# Substitutions in a nanobody against a Micrococcus DUF6318 protein

The target was a DUF6318 family protein from Micrococcus.

Target sequence: MPKPEMPAAMKEETKEGAEAAIRYFWEATYFLQQTGEPQPLQEVSGKTCKFCEQYKQSMTGLYENDGWMSGDGPSITSMATQPSTDGYIATLLIDLSPETARDSKGKILPGGEVSASPESPWIAELSYSSDLGHWVVDSMTLESPAG

Starting nanobody: QVQLQESGGGLVMTGGSLRLSCAVSGRTFGIYTMAWFRQAPGKEREFVSGMNWRGGSAYSADSVKDRFTISRDKTKNTVYLQMNSLKPEDTAVYYCAAFLAPFPLVLLSPDTVDYWGQGTQVTVSS

Backbone model:
């Protein structure tokens, strides 16, 4: 599986740059899930992103114990981005594919199955890091379904 | 924010049963998984049982899987832990926990918990 590369747009302090960071974030999350390599996700992770830290820690633990994940990954089906005090906030709809945690022989680990979540609503918060020279994700949280 | 309040702990004889409750309040929309953990004196907090808040799947640790059952009341935002055939080794403080990220249940650990309850003591006497 090819390592995702940080898109050039993500380095531009623009709305389009923030949106590129969101796409890179989910590609990096999927890469970590499928390979155990956290570095792309770390690059886009802001200091306050609890999802980022928890996901990296969980997947690193799985791979350190000779486990792995199978699944087709997330797909962004809708993105609406608005300015915020510190950068941008985006409302997302994401199709989350089924995912399965497996041992080194490919056997499903007990409790390892996660069902699909189509049109799952998420909120992303983004800021531009002058120290890093690109956008980072400060928060990625699941939203309740709209009424 | 999310608030978790456990109840139902207490003293019980070996072989007895208890049902723990966890009332979930506040901004519950971000919860993906609910779980129970426990901490015996001098030991680390360990996973007991968990369930997907949205999809209904459940998983329990091997040490309790034939005796403990996690469930929820979909109308009350309440999670339960039914504990049967209790042993002195089950003596611990039991904690309700909430997770805001979509992890497989087998990967749940204290380090990935977003919100903890205050805990309820379960003591199993010989």
């Amino acid at each position: 599986m090819p390592k995702p590369e940080m898109p050039a747009a993500m380095k531009e302090e623009t709305k389009e740059g923030a949106e590129a960071a969101i796409r890179y974030f989910w590609e990096a999350t999927y890469f970590l899930q499928q390979t155990g390599e956290p570095q792309p996700l770390q690059e886009v992770s802001g200091k306050t992103c609890k999802f980022c830290e928890q996901y990296k820690q969980s997947m690193t633990g799985l791979y350190e114990n000779d486990g792995w994940m199978s699944g087709d990954g997330p797909s962004i089906t809708s993105m609406a981005t608005q300015p915020s005090t510190d950068g941008y906030i985006a409302t997302l709809l994401i199709d989350l594919s089924p995912e399965t945690a497996r041992d080194s022989k490919g056997k499903i680990l007990p409790g390892g199955e996660v069902s699909a979540s189509p049109e799952s609503p998420w909120i992303a918060e983004l800021s531009y890091s002058s120290d890093l020279g690109h956008w980072v994700v400060d928060s990625m949280t699941l939203e309740s379904p709209a009424g | 924010q999310v608030q978790l309040q456990e109840s139902g702990g207490g003293l019980v004889m070996t072989g007895g049963s208890l049902r723990l409750s966890c009332a979930v309040s506040g901004r519950t929309f971000g919860i993906y998984t609910m779980a129970w953990f426990r901490q015996a004196p001098g030991k680390e907090r360990e996973f007991v049982s968990g369930m997907n808040w949205r999809g209904g799947s459940a998983y329990s640790a091997d040490s309790v899987k034939d005796r403990f059952t996690i469930s929820r009341d979909k109308t009350k935002n309440t999670v339960y832990l039914q504990m049967n055939s209790l042993k002195p080794e089950d003596t611990a403080v039991y904690y309700c926990a909430a997770f805001l990220a979509p992890f497989p249940l087998v990967l749940l650990s204290p380090d990935t918990v977003d919100y903890w309850g205050q805990g309820t003591q379960v003591t199993v006497s010989s």

All structures and effects on binding here were computed, and none has been tested experimentally.

## Step 1: proline 104 to arginine

Changing the binder's proline 104 (CDR3, numbered sequentially) to arginine ranked worse than the starting design, which remained the reference. Neither version could be placed reliably on the target, so no contact explained the difference.

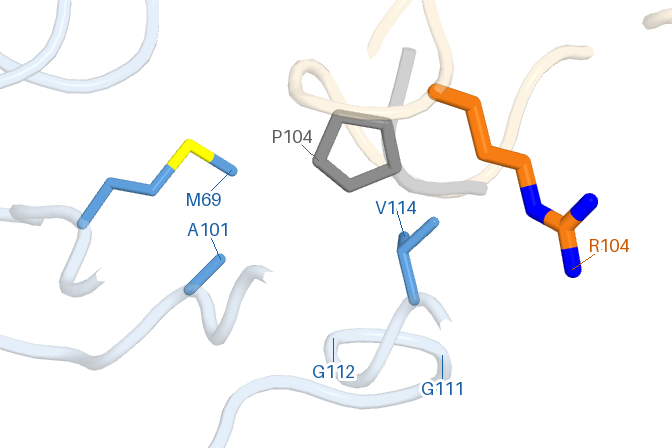
Proline 104 (gray) to arginine (orange), with target Met69, Ala101, Gly111, Gly112 and Val114 in blue. Dashes in these pictures mark polar contacts in a single prediction; the text goes by what most predictions agree on, which may be fewer bonds.

## Step 2: tyrosine 115 to asparagine

The substitution of tyrosine 115 to asparagine, at the end of CDR3, came out ahead in the prediction and became the reference. The binder now had a credible pose. Asn115 made no consistent target contact, so the benefit was presumably indirect.

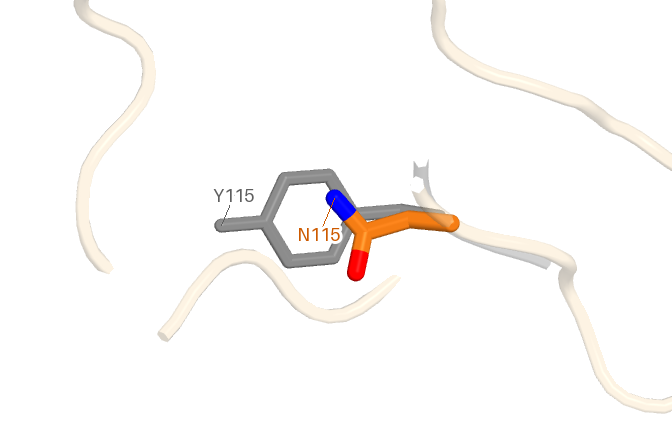
Tyrosine 115 to asparagine, with no target residue near enough to show.

## Step 3: aspartate 111 to tyrosine

Taking CDR3's aspartate 111 to tyrosine underperformed in silico. Asp111 had only grazed target Gln57, yet the variant had no dependable pose. The added bulk or lost charge may have disturbed the loop.

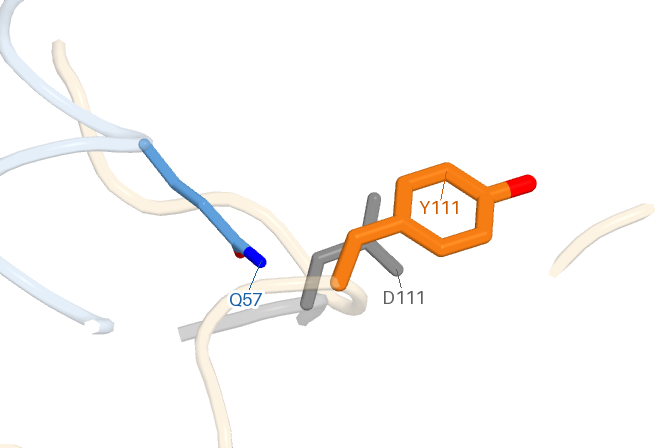
Aspartate 111 to tyrosine, beside target Gln57.

## Step 4: alanine 101 to glycine

Changing CDR3's alanine 101 to glycine was predicted to weaken binding greatly. The alanine had rested against target Phe51 and hydrogen-bonded through its backbone to target Gln54. With glycine the placement became uncertain, plausibly because removing the methyl group cost hydrophobic contact and loosened the backbone.

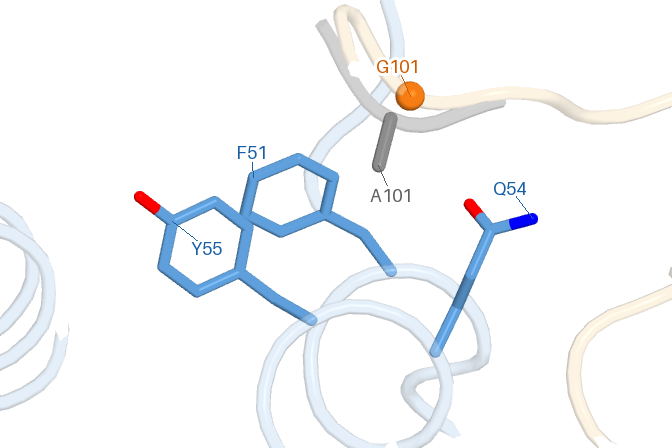
Alanine 101 to glycine, with target Phe51, Gln54 and Tyr55.

## Step 5: phenylalanine 29 to tyrosine

In CDR1, phenylalanine 29 to tyrosine ranked worse. Phe29 had lain along target Thr141, Glu143 and Ser144. Tyrosine gave up Thr141, and binder Tyr32 lost its hydrogen bond to target Ser117, suggesting that the extra hydroxyl nudged CDR1 aside.

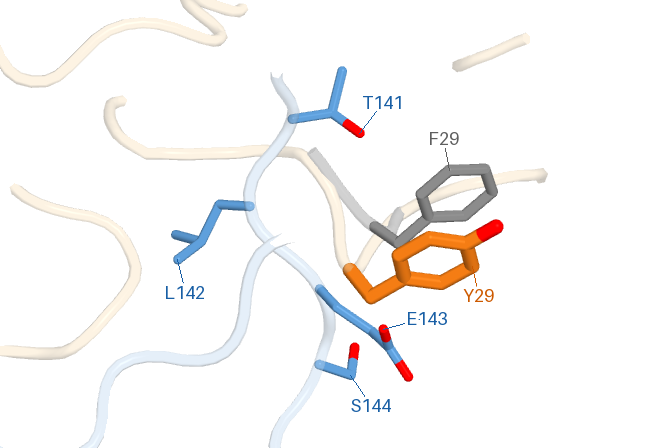
Phenylalanine 29 to tyrosine, along target Thr141 through Ser144.

## Step 6: phenylalanine 29 to asparagine

Phenylalanine 29 to asparagine came out behind in the prediction. The ring's contacts with target Thr141, Glu143 and Ser144 gave way to an unresolved pose. Both replacements were more polar, so this surface may have preferred a plain hydrophobic ring.

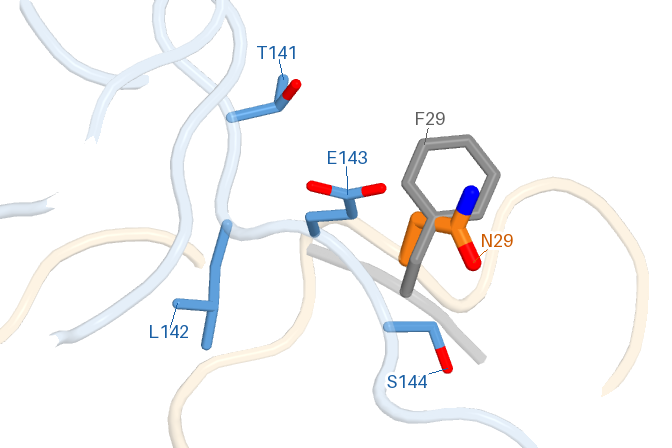
Phenylalanine 29 to asparagine, along target Thr141 through Ser144.

## Step 7: alanine 101 to glutamine

Switching the binder's alanine 101 to glutamine was predicted to destabilize the complex severely. No reliable pose replaced alanine's fit against target Phe51 and Gln54. Together with the glycine result, this suggested a site that needed a side chain but had room for only a small one.

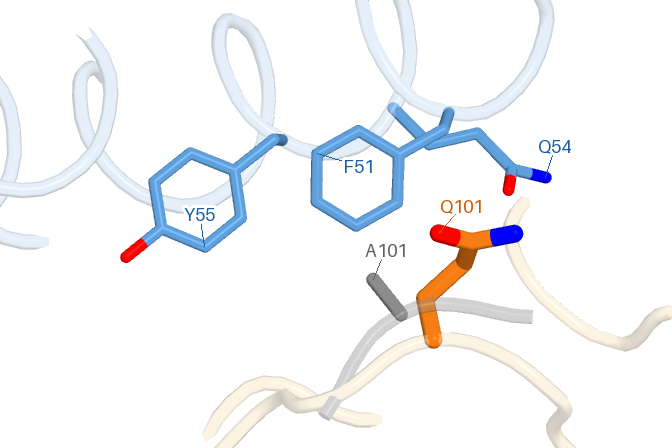
Alanine 101 to glutamine, with target Phe51, Gln54 and Tyr55.

## Step 8: leucine 105 to tyrosine and aspartate 114 to glutamine

Two CDR3 substitutions, leucine 105 to tyrosine and aspartate 114 to glutamine, together underperformed in silico. Leu105 had shared a backbone hydrogen bond with target Gly111, while Asp114 had hydrogen-bonded to target Gln54. The variant's placement was uncertain, and neither change could be blamed alone.

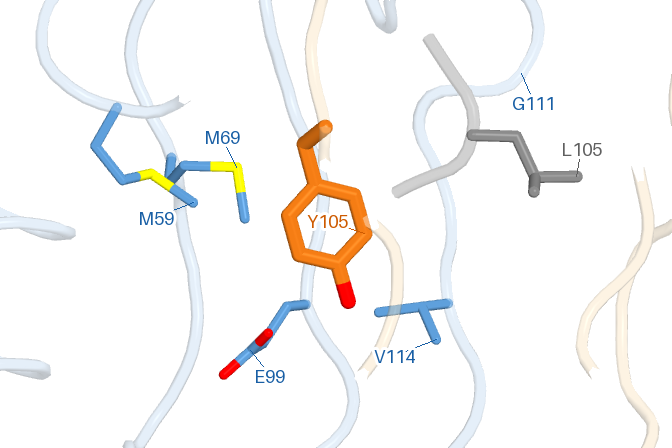
Leucine 105 to tyrosine, overlaid on the earlier pose near target Met59, Met69 and Gly111.

## Step 9: proline 102 to arginine

Changing CDR3's proline 102 to arginine ranked far worse. Proline had nestled among target Phe51, Leu96 and Trp122, whereas arginine left no convincing pose. A long, charged side chain probably suited that hydrophobic cluster much less than a compact, rigid ring.

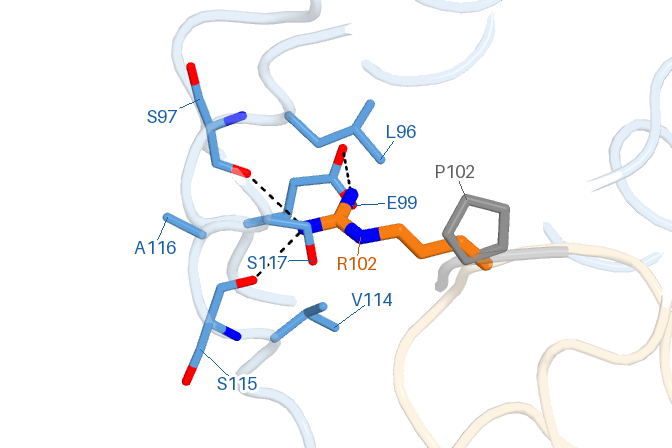
Proline 102 to arginine, near target Leu96, Glu99 and Val114.

## Step 10: asparagine 52 to glycine

In CDR2, asparagine 52 to glycine was predicted to weaken binding. Asn52 had brushed target Val114, while glycine held no lasting contact. Binder Arg54 gained contact with target Pro145, but binder Tyr32 lost its bond to target Ser117 and binder Val106 left target Gly112. The asparagine may have helped position the neighboring loops.

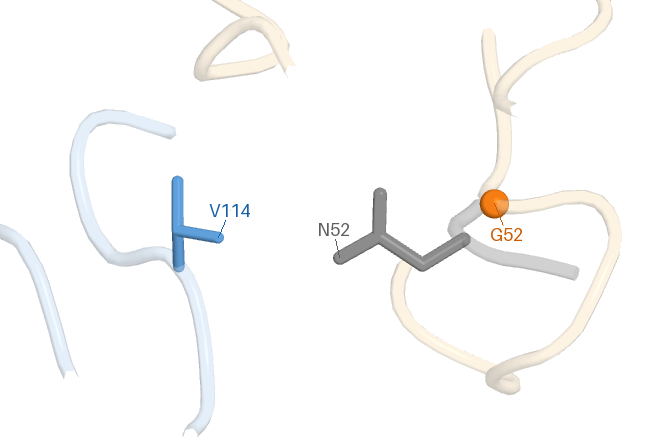
Asparagine 52 to glycine, beside target Val114.

## Step 11: phenylalanine 103 to tyrosine

Phenylalanine 103 to tyrosine, in CDR3, came out far behind in the prediction. The ring had pressed against Ser58 on a target helix, and adding a hydroxyl left the pose unresolved. That polar group may have lacked room or a hydrogen-bonding partner.

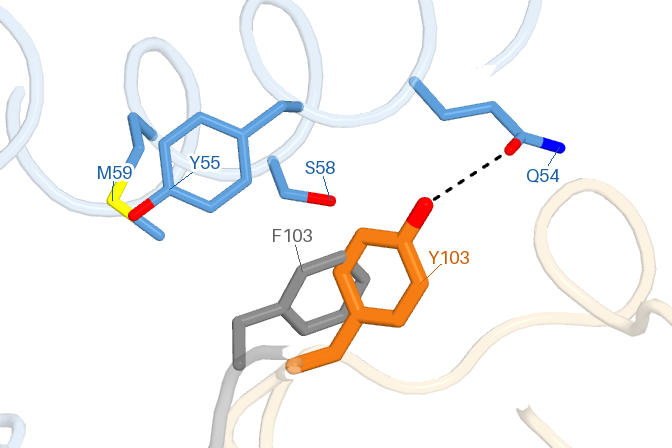
Phenylalanine 103 to tyrosine, with target Gln54, Tyr55, Ser58 and Met59.

## Step 12: proline 102 to tyrosine and valine 106 to proline

Combining proline 102 to tyrosine with valine 106 to proline in CDR3 ranked far worse. Pro102 had occupied the target's hydrophobic cluster, and Val106 had lain along target Leu109 through Gly112, bonding backbone to backbone with Gly111. The variant could not be placed reliably. Tyrosine may have crowded the cluster, and proline lacks a backbone NH to donate, but their effects were not separated.

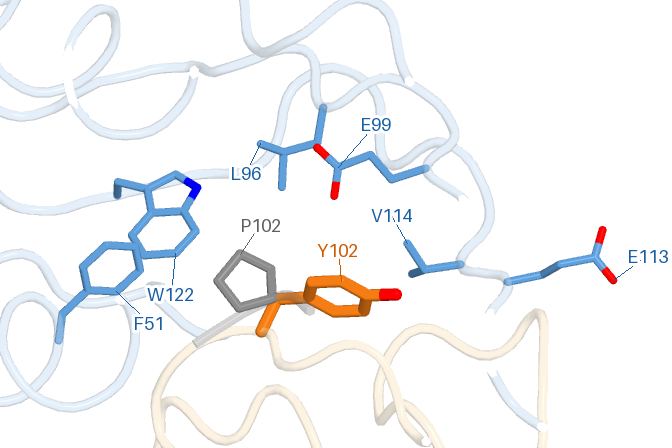
Proline 102 to tyrosine, overlaid on the earlier pose near target Phe51, Leu96 and Trp122.

## Step 13: tyrosine 59 to glutamine

Taking CDR2's tyrosine 59 to glutamine was predicted to destabilize the complex. Tyrosine had covered target Pro110 and Gly111. Glutamine kept Gly111 and hydrogen-bonded to its backbone, but lost Pro110. Binder Phe29 and Tyr32 also lost contacts with target Glu143 and Ser117, respectively. The new bond apparently did not repay those losses, which included a typically favorable pairing of aromatic ring and proline.

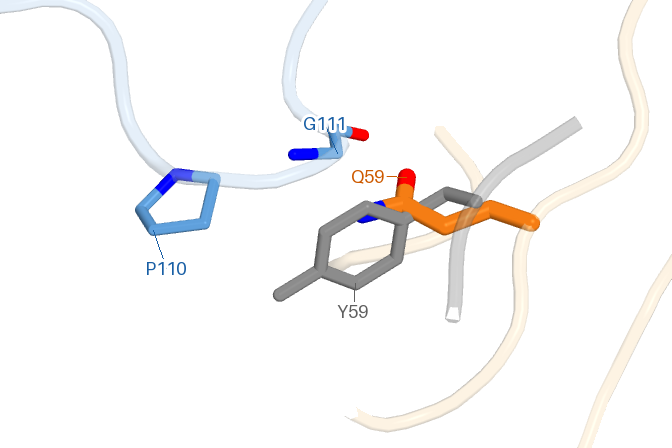
Tyrosine 59 to glutamine, beside target Pro110 and Gly111.

## Step 14: glycine 30 to serine and phenylalanine 99 to leucine

Glycine 30 to serine in CDR1, paired with phenylalanine 99 to leucine in CDR3, underperformed in silico. Gly30 had formed a backbone hydrogen bond with target Leu142, while Phe99 had no persistent target contact. The pose became uncertain. Serine may have strained a turn, though either substitution could have been responsible.

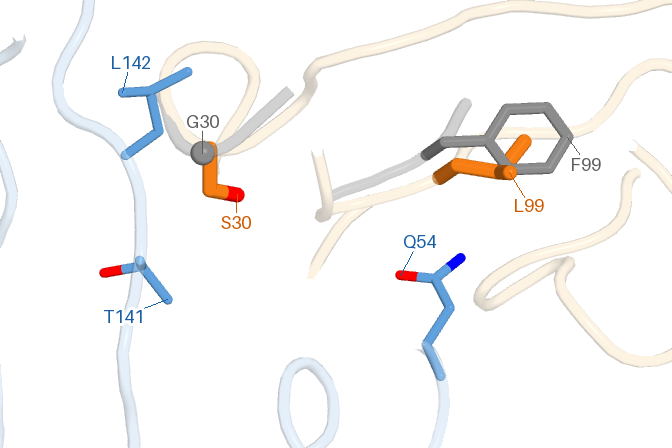
Glycine 30 to serine and phenylalanine 99 to leucine, with target Gln54, Thr141 and Leu142.

## Step 15: serine 57 to aspartate and threonine 112 to asparagine

Serine 57 to aspartate in CDR2, together with threonine 112 to asparagine in CDR3, ranked better, and both joined Asn115 in the reference. Ser57 had only skimmed target Ser115. Asp57 hydrogen-bonded to its side chain and backbone, as a carboxylate readily can, and leaned on target Val114.

Asn112 gave up threonine's backbone bond to target Gln54 for glancing contact with Gln54, Gln57 and Ser58. The contacts pointed toward Asp57, but no variant isolated it. Binder Tyr32 lost its bond to target Ser117 here too, so that bond appeared dispensable.

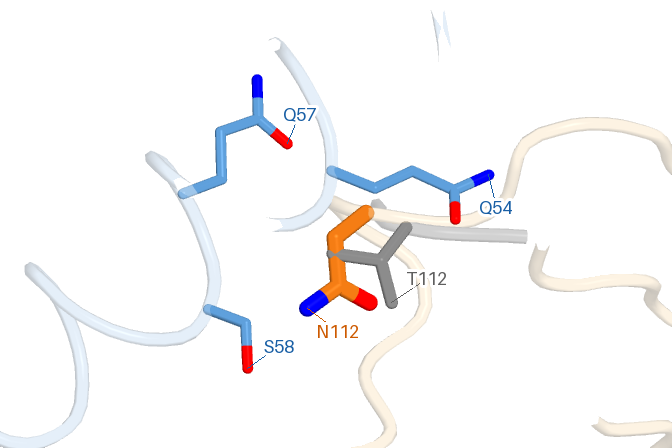
Threonine 112 to asparagine, with target Gln54, Gln57 and Ser58.

## Step 16: proline 104 to threonine

Against the new reference, proline 104 to threonine was predicted to weaken binding sharply. Both residues touched target Met69, Ala101, Gly112 and Val114. Elsewhere, however, binder Phe29, Tyr32 and Arg54 lost contact with target Ser144, Trp122 and Leu142, respectively. Proline's rigidity in CDR3 may have kept the other loops seated.

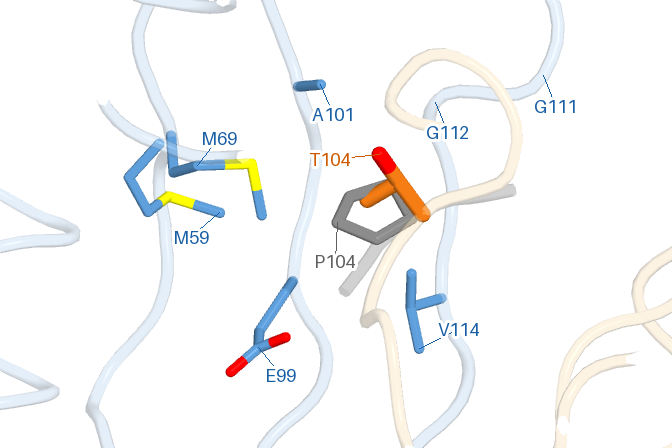
Proline 104 to threonine, among target Met69, Ala101, Gly112 and Val114.

## Step 17: phenylalanine 99 to glycine

Changing the binder's phenylalanine 99 to glycine was predicted to strengthen binding greatly, and this design became the reference. Both residues only grazed target Gln54, but binder Leu100 and Asn112 now settled against Gln54, and binder Asp111 against target Gln57. Removing bulk at the base of CDR3 probably let the loop approach the helix. The leucine tried earlier had kept much of that bulk and come with another substitution.

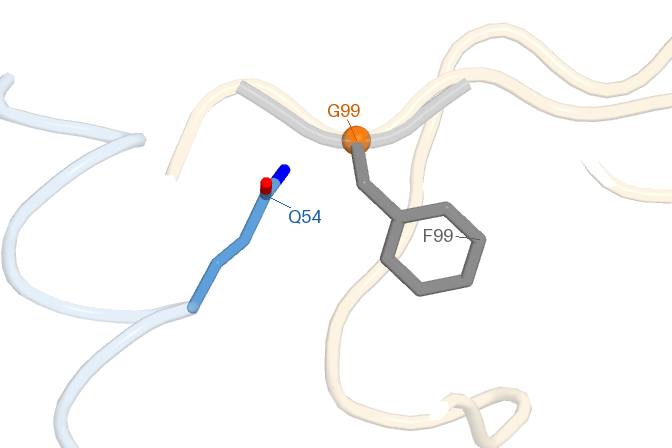
Phenylalanine 99 to glycine, near target Gln54.

## Step 18: asparagine 112 to aspartate

Asparagine 112 to aspartate in CDR3 came out far behind in the prediction. The residue lost its contact with target Gln54, binder Leu100 lost its backbone bond there, and the pose shifted. Binder Arg54 traded target Pro121 and Leu142 for Leu96 and a salt bridge with Glu99, while binder Phe29 reached target Thr141. These gains did not compensate. Another negative charge near binder Asp111 and Asp114 may have distorted the loop.

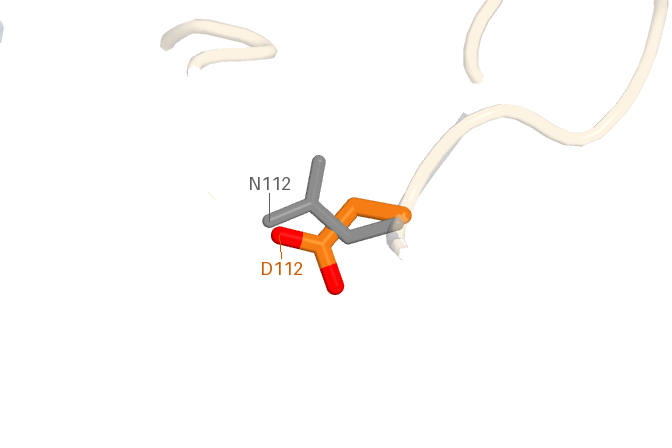
Asparagine 112 to aspartate, with the old binder overlaid on the new pose and no target residue near enough to show.

## What this target wants from a binder

The best design came from step 17 and carried Asp57, Gly99, Asn112 and Asn115. It ranked far better than the start and had a confidently predicted interface.

Final nanobody: QVQLQESGGGLVMTGGSLRLSCAVSGRTFGIYTMAWFRQAPGKEREFVSGMNWRGGDAYSADSVKDRFTISRDKTKNTVYLQMNSLKPEDTAVYYCAAGLAPFPLVLLSPDNVDNWGQGTQVTVSS

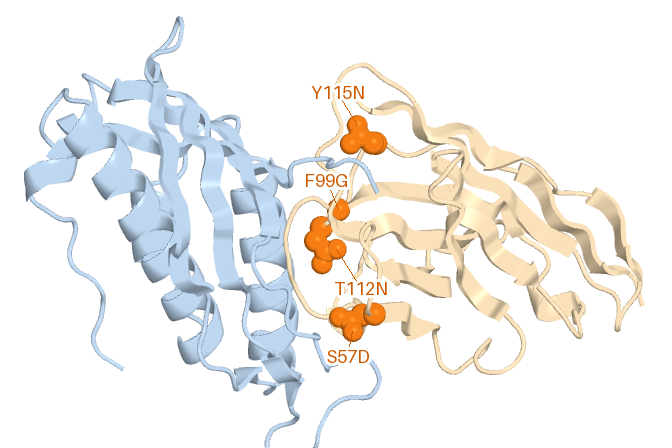
The final complex, with the target pale blue, the binder pale orange and side chains that differ from the start as orange spheres.

The predictions favored a closely fitted, hydrophobic CDR3. Small Ala101 met target Phe51 and Tyr55, rigid Pro102 met target Phe51 and Trp122, and aromatic Phe103 met target Tyr55 and Ser58. Pro104 sat by target Met69 and Val114, while Val106 bonded to the backbone of target Gly111. Glycine at binder position 99 and neutral asparagine at 112 appeared to help the loop settle against target Gln54.

Around that core, the preferred design placed aromatic Tyr59 on target Pro110, Tyr32 on target Leu96, Trp122 and Leu142, and acidic Asp57 and Asp114 at target Ser115 and Lys50, respectively.

The predictions disfavored resizing binder Ala101, replacing Pro102 or Pro104, adding polarity to Phe29 or Phe103, removing the Tyr59 ring, and putting aspartate at 112. Residues with little target contact, such as Asn52 and Asp111, were not free to change either.